# Editing a nanobody against a DUF2511 protein

The target is a DUF2511 domain-containing protein from Pseudomonadota, and the sequence used here may represent just one domain of it.

Target sequence: MSTKRFCISFLVCLLSACGAAGTEVSSDQFGKRWPFTVQKGIVDCKPPQSAIFITNGKSYQLNGSAMSAGYPPIDPIWRDNPEIPGTKISLGEMIRLAREHCRK

The binder is a nanobody of 114 residues. Both chains are numbered sequentially, with no antibody numbering scheme.

Starting nanobody: QVQLVETGGGLVQPGGSLRLSCTASGFTGDFNQLTWYRQAPGKQRELVAVILFSTSSTNYTDSVRGRFTISRDNTKNMVYLQMNSLKPEDTAVYYCNVNDEKSWGQGTQVTVSS

In silico complex, binder last:
């Protein structure tokens, strides 16, 4: 059982340290819904609303707030949708998971 | 819940032009792509054009490439489909969709006829 919520100095700050860890995600967990060409990474949210995907030492934008904050585009690792040629696999579930880290 | 509204359809002669508009209501900050589809009577809905919001990269089905242009007005949360050199085979109901959502709008009818 992996717990991603190691919060050592819990009395100091209610939320900040734990929220910085994000949620680990992988292609094995999501199958056909996995939207990236890499196999794993972390989804996270930088306040107030910037959803990001972190993999191989880089943080990629997932939503418009992250784009405005200057994160690089997801496009180089954004998987094509084989069922609808010309489109990309939806980022919606990854964004929703990431945004949980801005709501705590 | 996201609601999609397509406007700008109508009756036009071959060689004419129309500009379709797509308005999405609800939170749009998480939209990453918008796609135009069309459906002619008795046919399956087919892709027409796509725009990726992150880079403004676009793509088109071969039958409309060079005649149709998808574009986005970031300041108005509007996406357009400019359709030039229209042909009778472009006759269809046109739909927009965001982030591969399962919910569809009513669409807008385009009829190209003499």
């Amino acid at each position: 059982m992996s717990t991603k919520r190691f919060c050592i100095s819990f009395l100091v700050c209610l939320l900040s340290a734990c929220g910085a860890a994000g949620t680990e995600v992988s292609s094995d967990q999501f199958g056909k819904r996995w939207p990236f060409t890499v196999q794993k990474g972390i989804v996270d949210c930088k306040p107030p609303q910037s959803a990001i995907f972190i993999t191989n030492g880089k943080s990629y934008q997932l939503n418009g707030s992250a784009m405005s904050a200057g994160y690089p585009p997801i496009d180089p690792i954004w998987r094509d949708n084989p069922e609808i040629p010309g489109t990309k696999i939806s980022l919606g579930e990854m964004i929703r998971l990431a945004r949980e880290h801005c709501r705590k | 819940q996201v609601q999609l509204v397509e406007t700008g359809g109508g009756l036009v002669q071959p060689g004419g032009s129309l500009r379709l508009s797509c308005t999405a209501s609800g939170f749009t900050g998480d939209f990453n792509q918008l796609t135009w589809y069309r459906q002619a009577p008795g046919k399956q809905r087919e892709l027409v054009a796509v725009i990726l919001f992150s880079t403004s990269s676009t793509n088109y089905t071969d039958s409309v490439r060079g005649r149709f242009t998808i574009s986005r007005d970031n300041t108005k949360n509007m996406v357009y489909l400019q359709m030039n050199s229209l042909k009778p085979e472009d006759t269809a109901v046109y739909y927009c969709n965001v982030n591969d959502e399962k919910s569809w709008g009513q669409g807008t009818q385009v009829t190209v006829s003499s």

The site on the target consists mostly of loops, which carry L62, N63, P73, D75, W78 and a stretch from I84 to S90. Helices add G64, S65, M67, L91, I95 and R99. The starting nanobody met this surface mainly through CDR1 and CDR2, two of its three binding loops.

Every structure and outcome described here was computed, and none was measured in an experiment. Each design was made by editing the current lead, the best nanobody so far, and was then compared with it.

## Design 1: F31->I + D100->L

In the starting nanobody, F31 in CDR1 had no steady contact with the target, while D100 in CDR3 only grazed the target's N81 and I84.

The design scored above the start and became the current lead. I31 made no steady contact either, but L100 packed against the target's T87, as did the framework residue L47. Leucine may suit the methyl group of that threonine better than a charged aspartate does, although this pair of edits alone could not assign the credit.

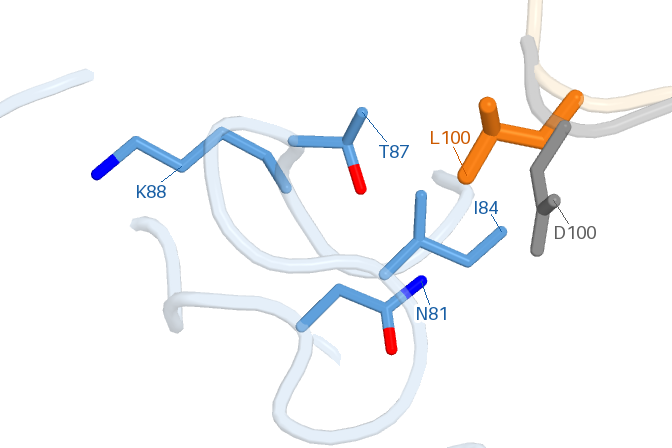
D100->L beside the target's N81, I84, T87 and K88, with the old side chain in gray, the new one in orange and target residues in blue. Here and below, any dashes link polar atoms that lie close in one sampled model; the text goes by what most predictions agree on, which may be fewer bonds.

## Design 2: F53->S + S54->E

These edits were neighbors in CDR2. F53 brushed the target's M67, and S54 formed a hydrogen bond with the target's D75.

The result fell far below the current lead, and no reliable binding pose emerged. Glutamate would replace a hydrogen-bond donor with a negative charge next to D75, so repulsion is plausible. Losing the aromatic ring at 53 may also have mattered.

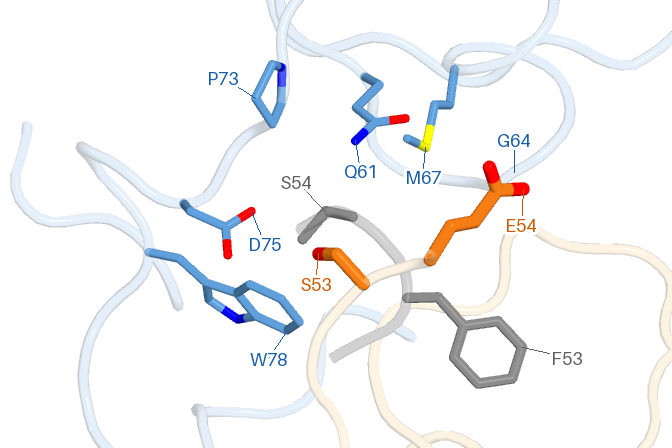
S54->E and F53->S, laid onto the earlier design's pose, near the target's Q61, G64, M67, P73, D75 and W78.

## Design 3: L52->I + L100->A

L52 in CDR2 rested against the target's W78 and K88, and L100 lay on its T87.

This pair scored far below the current lead. I52 kept W78 but lost K88, and A100 only skimmed K88 and S90. The nanobody's Q33 also lost W78, and its T55 lost a hydrogen bond to D75. Isoleucine branches closer to the backbone than leucine and alanine is much shorter, so either edit could have loosened the fit.

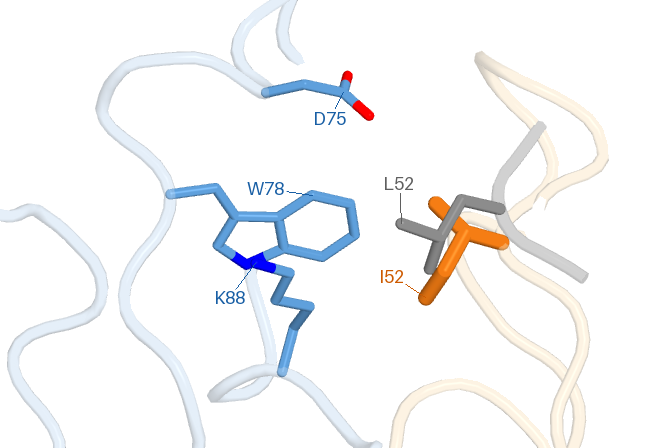
L52->I beside the target's D75, W78 and K88.

## Design 4: T35->S + N59->G

T35 in CDR1 made slight contact with the target's T87, and N59 in CDR2 did the same with its G86.

The design landed far below the current lead. S35 still grazed T87, while G59 had no steady contact. Such small changes do not explain the drop, though the smaller residues may have supported the nanobody's own structure less well.

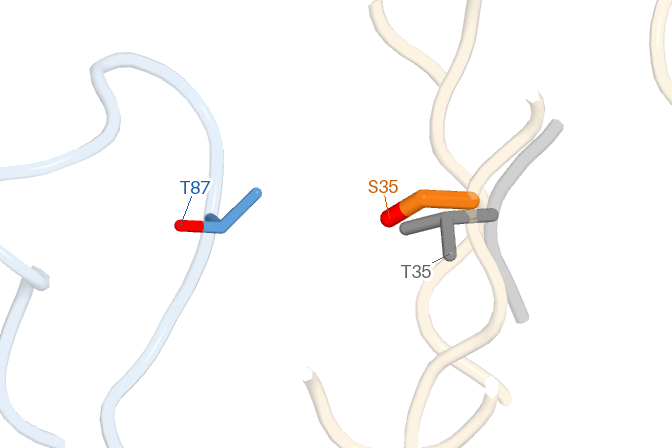
T35->S next to the target's T87.

## Design 5: N32->T + F53->V

N32 in CDR1 packed against the target's W78 and L91. F53 lay at the edge of the interface, just reaching the target's M67.

Together the edits scored above the current lead, and both were carried forward in the new one. T32 and V53 kept the contacts of the residues they replaced. Elsewhere, the nanobody's D30 gained packing with N63, its G29 lost a backbone hydrogen bond to G64, and its Q33 lost contact with W78. Threonine's methyl group may suit the hydrophobic W78 and L91, but the contacts give no clear explanation and neither edit was isolated.

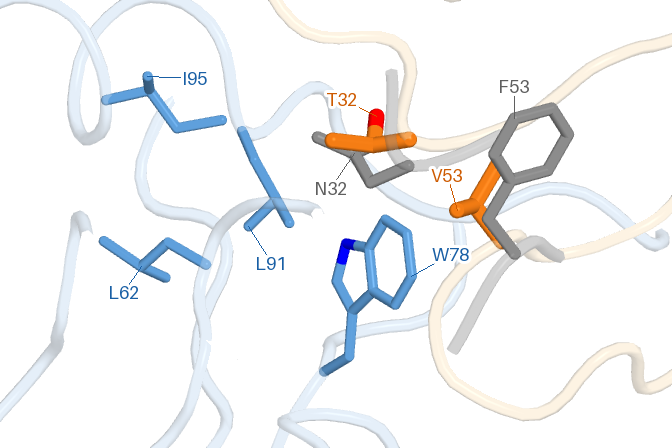
N32->T and F53->V, with the target's L62, W78, L91 and I95.

## Design 6: L100->D

This edit restored the starting aspartate in CDR3, where L100 had been packing against the target's T87.

It scored far below the current lead. D100 formed a hydrogen bond with the target's N81 but gave up the packing on T87. As a single edit, it showed that the predictions preferred leucine here, probably because nonpolar contact was worth more than a hydrogen bond that water could also supply.

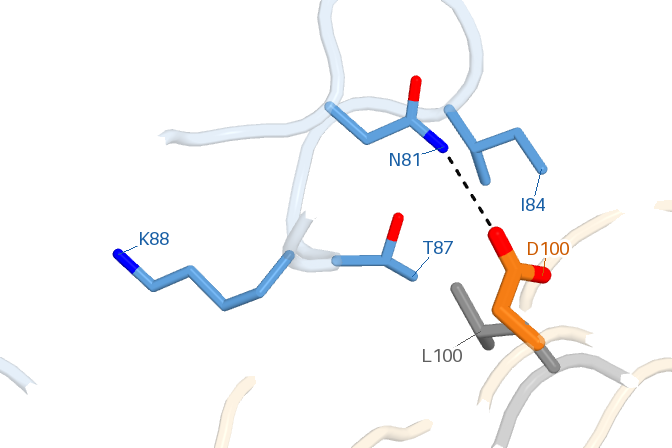
L100->D among the target's N81, I84, T87 and K88.

## Design 7: T32->F + N59->T

T32 sat against the target's W78 and L91, while N59 lightly touched its G86.

The design scored about level with the current lead, which stayed in place. F32 kept both contacts and also reached the target's S90, G92 and I95, and T59 still grazed G86. The nanobody's Q33 gained T87, but its L47 lost I84. There appeared to be room for a ring at 32, yet the wider contact brought no net gain in this pairing.

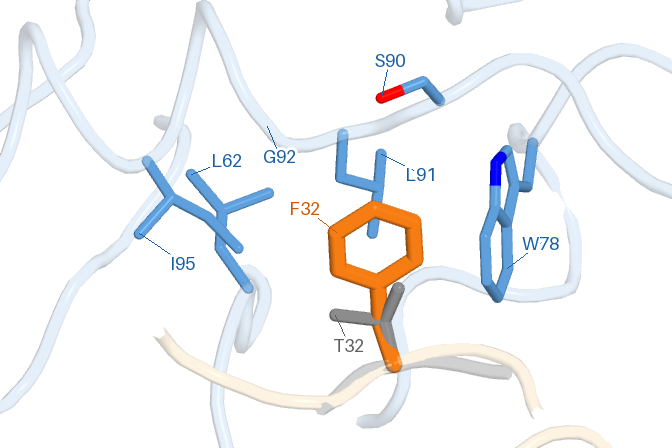
T32->F with the target's L62, W78, S90, L91, G92 and I95.

## Design 8: T55->V + L100->Y

T55 in CDR2 packed against the target's P73 and D75 and hydrogen-bonded to D75. L100 covered the target's T87.

The score dropped far below that of the current lead, and the complex could not be modelled with confidence. Valine has the shape of threonine without the hydroxyl, so it cannot make the same bond to D75. Tyrosine may also have been too bulky at 100, and either edit could have been responsible.

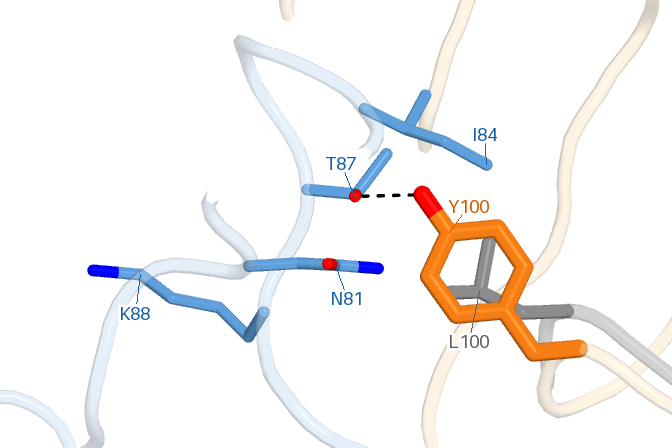
L100->Y near the target's N81, I84, T87 and K88.

## Design 9: D30->Q + L100->T

D30 in CDR1 formed a salt bridge with the target's R99, hydrogen-bonded to its N63 and packed against N63 and I95. L100 rested on the target's T87.

This combination came in far below the current lead. Q30 retained the packing but neither polar interaction, while T100 still lay against T87. Losing the charge pair with R99 was a likely cost, although the smaller side chain at 100 may have added to it.

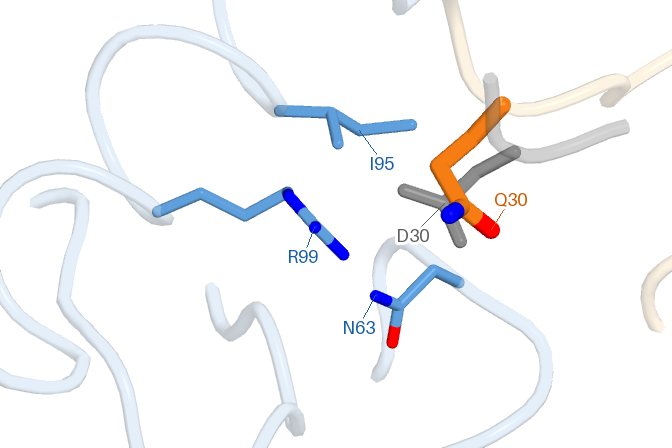
D30->Q beside the target's N63, I95 and R99.

## Design 10: D30->W + T35->L

D30 linked the target's N63 and R99 and leaned on its I95. T35 was only just in reach of the target's T87.

The design scored far below the current lead. W30 packed against N63 and I95 without the hydrogen bond or salt bridge. L35 now packed on T87, and the target's I84 traded contact with the nanobody's L47 for L100. The added hydrophobic bulk apparently did not make up for the lost polar interactions, and L35 may have carried a cost of its own.

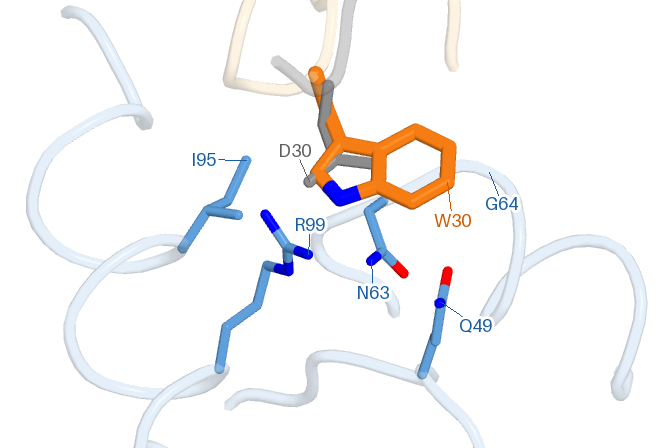
D30->W with the target's Q49, N63, G64, I95 and R99.

## Design 11: V50->Y

V50, at the start of CDR2, packed against the target's T87.

This single edit scored far below the current lead and left no dependable pose. Valine is compact, and a tyrosine ring probably could not fit where the target's loop lay close against the nanobody.

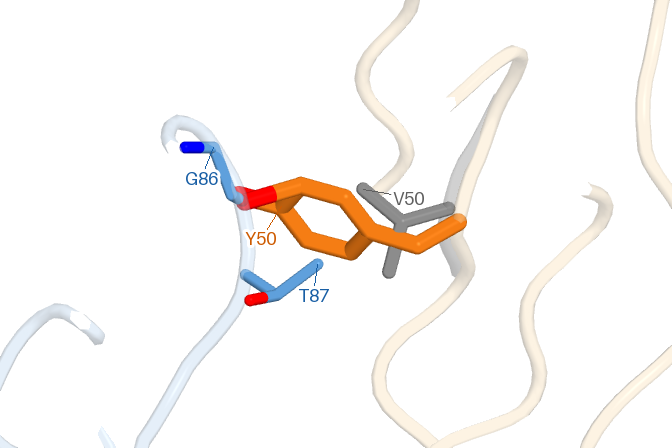
V50->Y next to the target's G86 and T87.

## Design 12: Q33->G + L52->M

Q33 in CDR1 packed against the target's K88 and hydrogen-bonded to its backbone. L52 touched the same lysine and the target's W78.

The pair fell far below the current lead, with the binding pose left uncertain. Glycine removes the side chain that made the hydrogen bond, and methionine is more flexible than leucine. Changing two partners of K88 at once may have undone the middle of the interface.

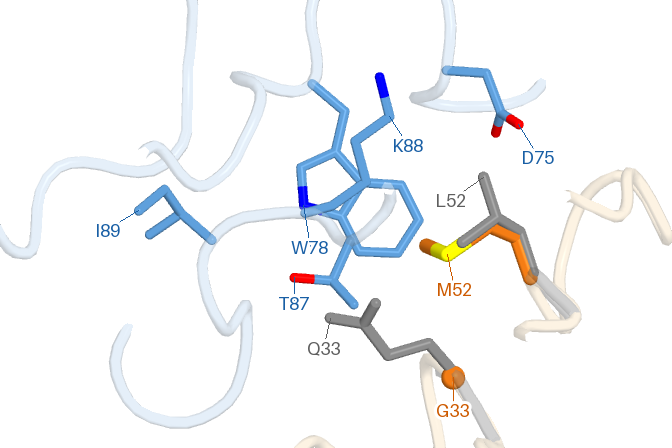
L52->M and Q33->G, laid onto the earlier design's pose, with the target's D75, W78, T87, K88 and I89.

## Design 13: S54->R

This edit put a long, positive side chain in place of S54, which hydrogen-bonded to the target's D75.

The design scored far below the current lead. R54 made no salt bridge with D75 and instead packed against the target's Q61 and M67. The nanobody's N59 gained packing on G86, but its T32 lost W78 and L91, and its L52 lost W78. With both glutamate and arginine appearing in much poorer designs, this position seems to need a small hydrogen-bond donor more than a charge.

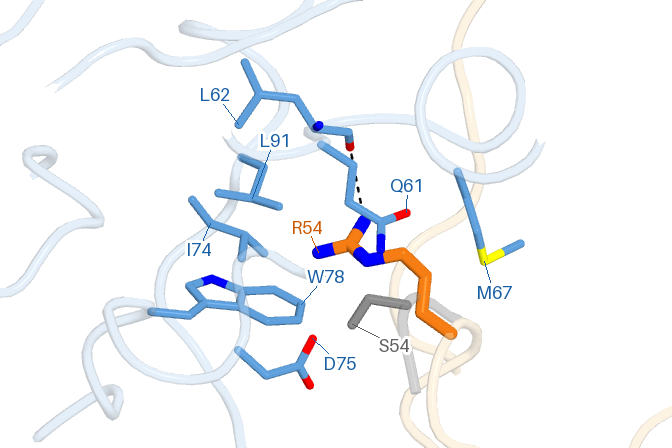
S54->R among the target's Q61, L62, M67, I74, D75, W78 and L91.

## Design 14: T55->S + L100->D

T55 both packed on the target's P73 and D75 and hydrogen-bonded to D75, while L100 lay against its T87.

The result was below the current lead. S55 kept the hydrogen bond but lost the packing, and D100 again exchanged T87 for a bond to N81. In the framework, Y37 picked up the target's I84 as L47 moved from I84 to G86. The drop was milder than with L100->D alone, so it could not be taken as evidence against serine at 55.

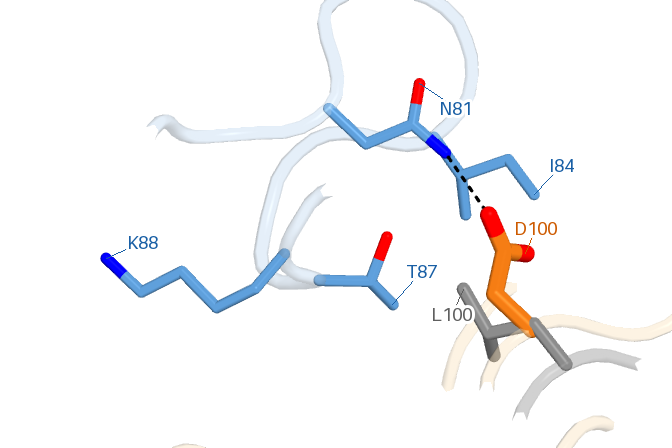
L100->D with the target's N81, I84, T87 and K88.

## Design 15: D30->Y

The only residue changed was D30, with its salt bridge to the target's R99, hydrogen bond to N63 and packing on N63 and I95.

Tyrosine scored below the current lead. Y30 packed against N63, G64 and I95 and hydrogen-bonded to the backbone of G64, but lost both original polar interactions. All three neutral replacements at 30 gave up those two interactions, and this isolated edit was the clearest sign that they mattered.

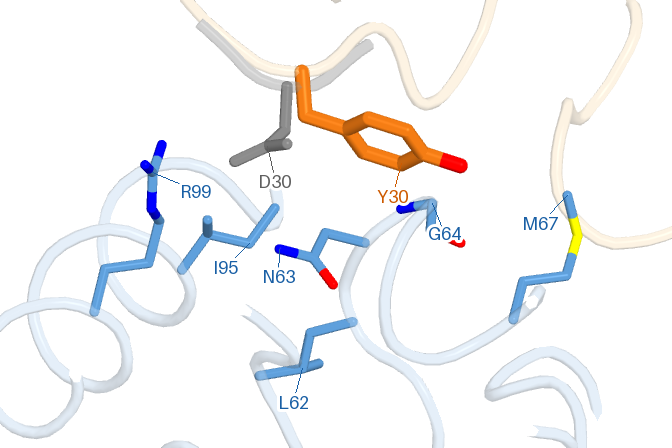
D30->Y beside the target's L62, N63, G64, M67, I95 and R99.

## Design 16: T32->N + T55->S

These edits replaced two threonines: T32, against the target's W78 and L91, and T55, against its P73 and D75.

The design scored below the current lead. N32 kept its packing and added a hydrogen bond to the backbone of the target's L62. S55 still bonded to D75 but no longer packed on it or on P73. Each edit removed a methyl group, which may have cost more than the extra hydrogen bond returned.

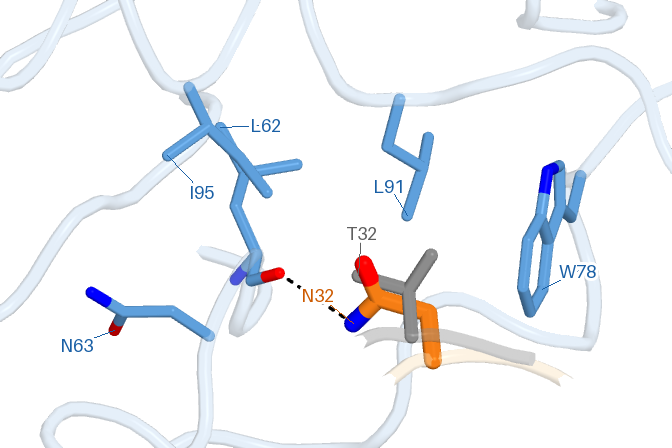
T32->N with the target's L62, N63, W78, L91 and I95.

## Design 17: T32->M + L52->N

T32 and L52 both packed on the target's W78, with T32 also touching L91 and L52 also touching K88.

This pair ended up far below the current lead. M32 left W78 and lay against the target's L62, N63, L91 and I95. N52 kept W78 but lost K88, while the nanobody's Q33 regained W78. The loss of K88 echoed the isoleucine variant and suggests that leucine fits this spot particularly well, though position 52 was never edited alone.

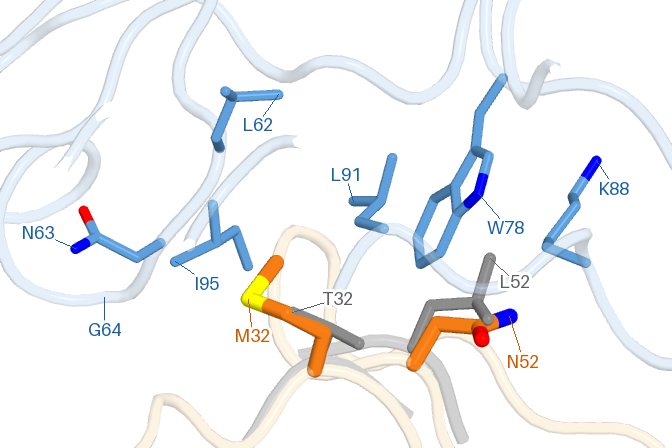
T32->M and L52->N among the target's L62, N63, G64, W78, K88, L91 and I95.

## Design 18: G29->D

G29 in CDR1 had no side chain and, in the current lead, no steady contact with the target.

The edit scored above the current lead and was carried forward. D29 formed a salt bridge with the target's R99 and hydrogen bonds with N63, S65 and the backbone of S65. It also packed against G64 and S65 and restored the backbone-to-backbone bond with G64. The nanobody's F27 and D30 gained packing on R99 and its Q33 on W78, while D30 lost its packing on N63. The short carboxylate probably helped by engaging several unused donors and a positive charge at once.

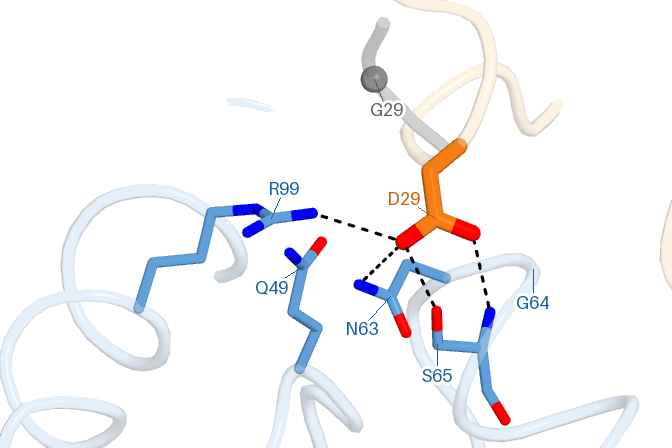
G29->D, with the old binder laid onto the new pose, beside the target's Q49, N63, G64, S65 and R99.

## Design 19: F27->V + N59->Y

In the current lead, F27 in CDR1 packed against the target's R99, and N59 against its G86.

The design scored about the same as the current lead and did not replace it. V27 had no steady contact, whereas Y59 covered both P85 and G86 of the target. A loss and a gain may have cancelled, or both of these peripheral contacts may have counted for little.

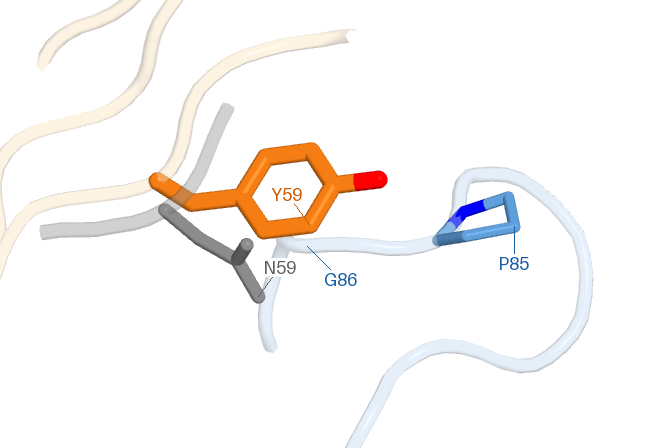
N59->Y next to the target's P85 and G86.

## The final nanobody

Design 18 was the best overall. It carried G29->D + F31->I + N32->T + F53->V + D100->L, scored far above the starting nanobody and had a confidently predicted interface.

Final nanobody: QVQLVETGGGLVQPGGSLRLSCTASGFTDDITQLTWYRQAPGKQRELVAVILVSTSSTNYTDSVRGRFTISRDNTKNMVYLQMNSLKPEDTAVYYCNVNLEKSWGQGTQVTVSS

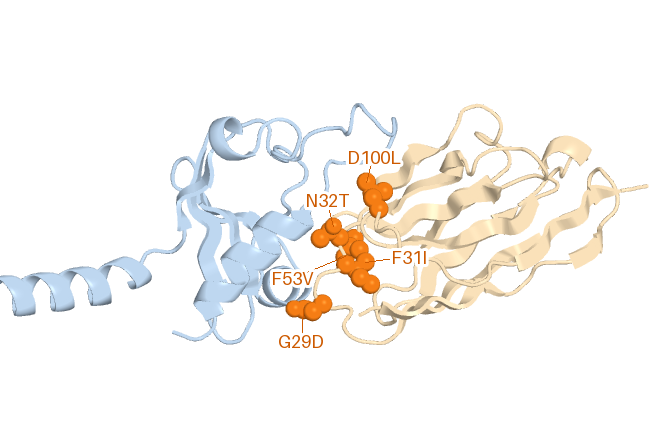
The whole final complex, with the target in pale blue, the nanobody in pale orange and the side chains that differ from the start as orange spheres.

## What this target wants from a binder

The predictions favor short acidic side chains at nanobody positions 29 and 30, facing the target's N63, S65 and R99. Single edits supported both aspartates, and neutral replacements at 30 did not make up for the lost polar interactions.

Around the target's W78, K88 and L91, the favored nanobody residues are T32, Q33 and L52, though this evidence came from paired edits. Position 32 appeared to accept phenylalanine, while every design that changed 33 or 52 scored far lower. Near the target's P73 and D75, the predictions favor small hydroxyl-bearing residues, serine at 54 and threonine at 55.

The target's T87 is best met in these models by moderately sized hydrophobic residues: the nanobody's L47, V50 and L100. The predictions argue against tyrosine at 50, a long charged residue at 54 and aspartate at 100. They also advise caution about edits that merely add contacts, since those seldom paid off when an existing salt bridge or close packing was given up.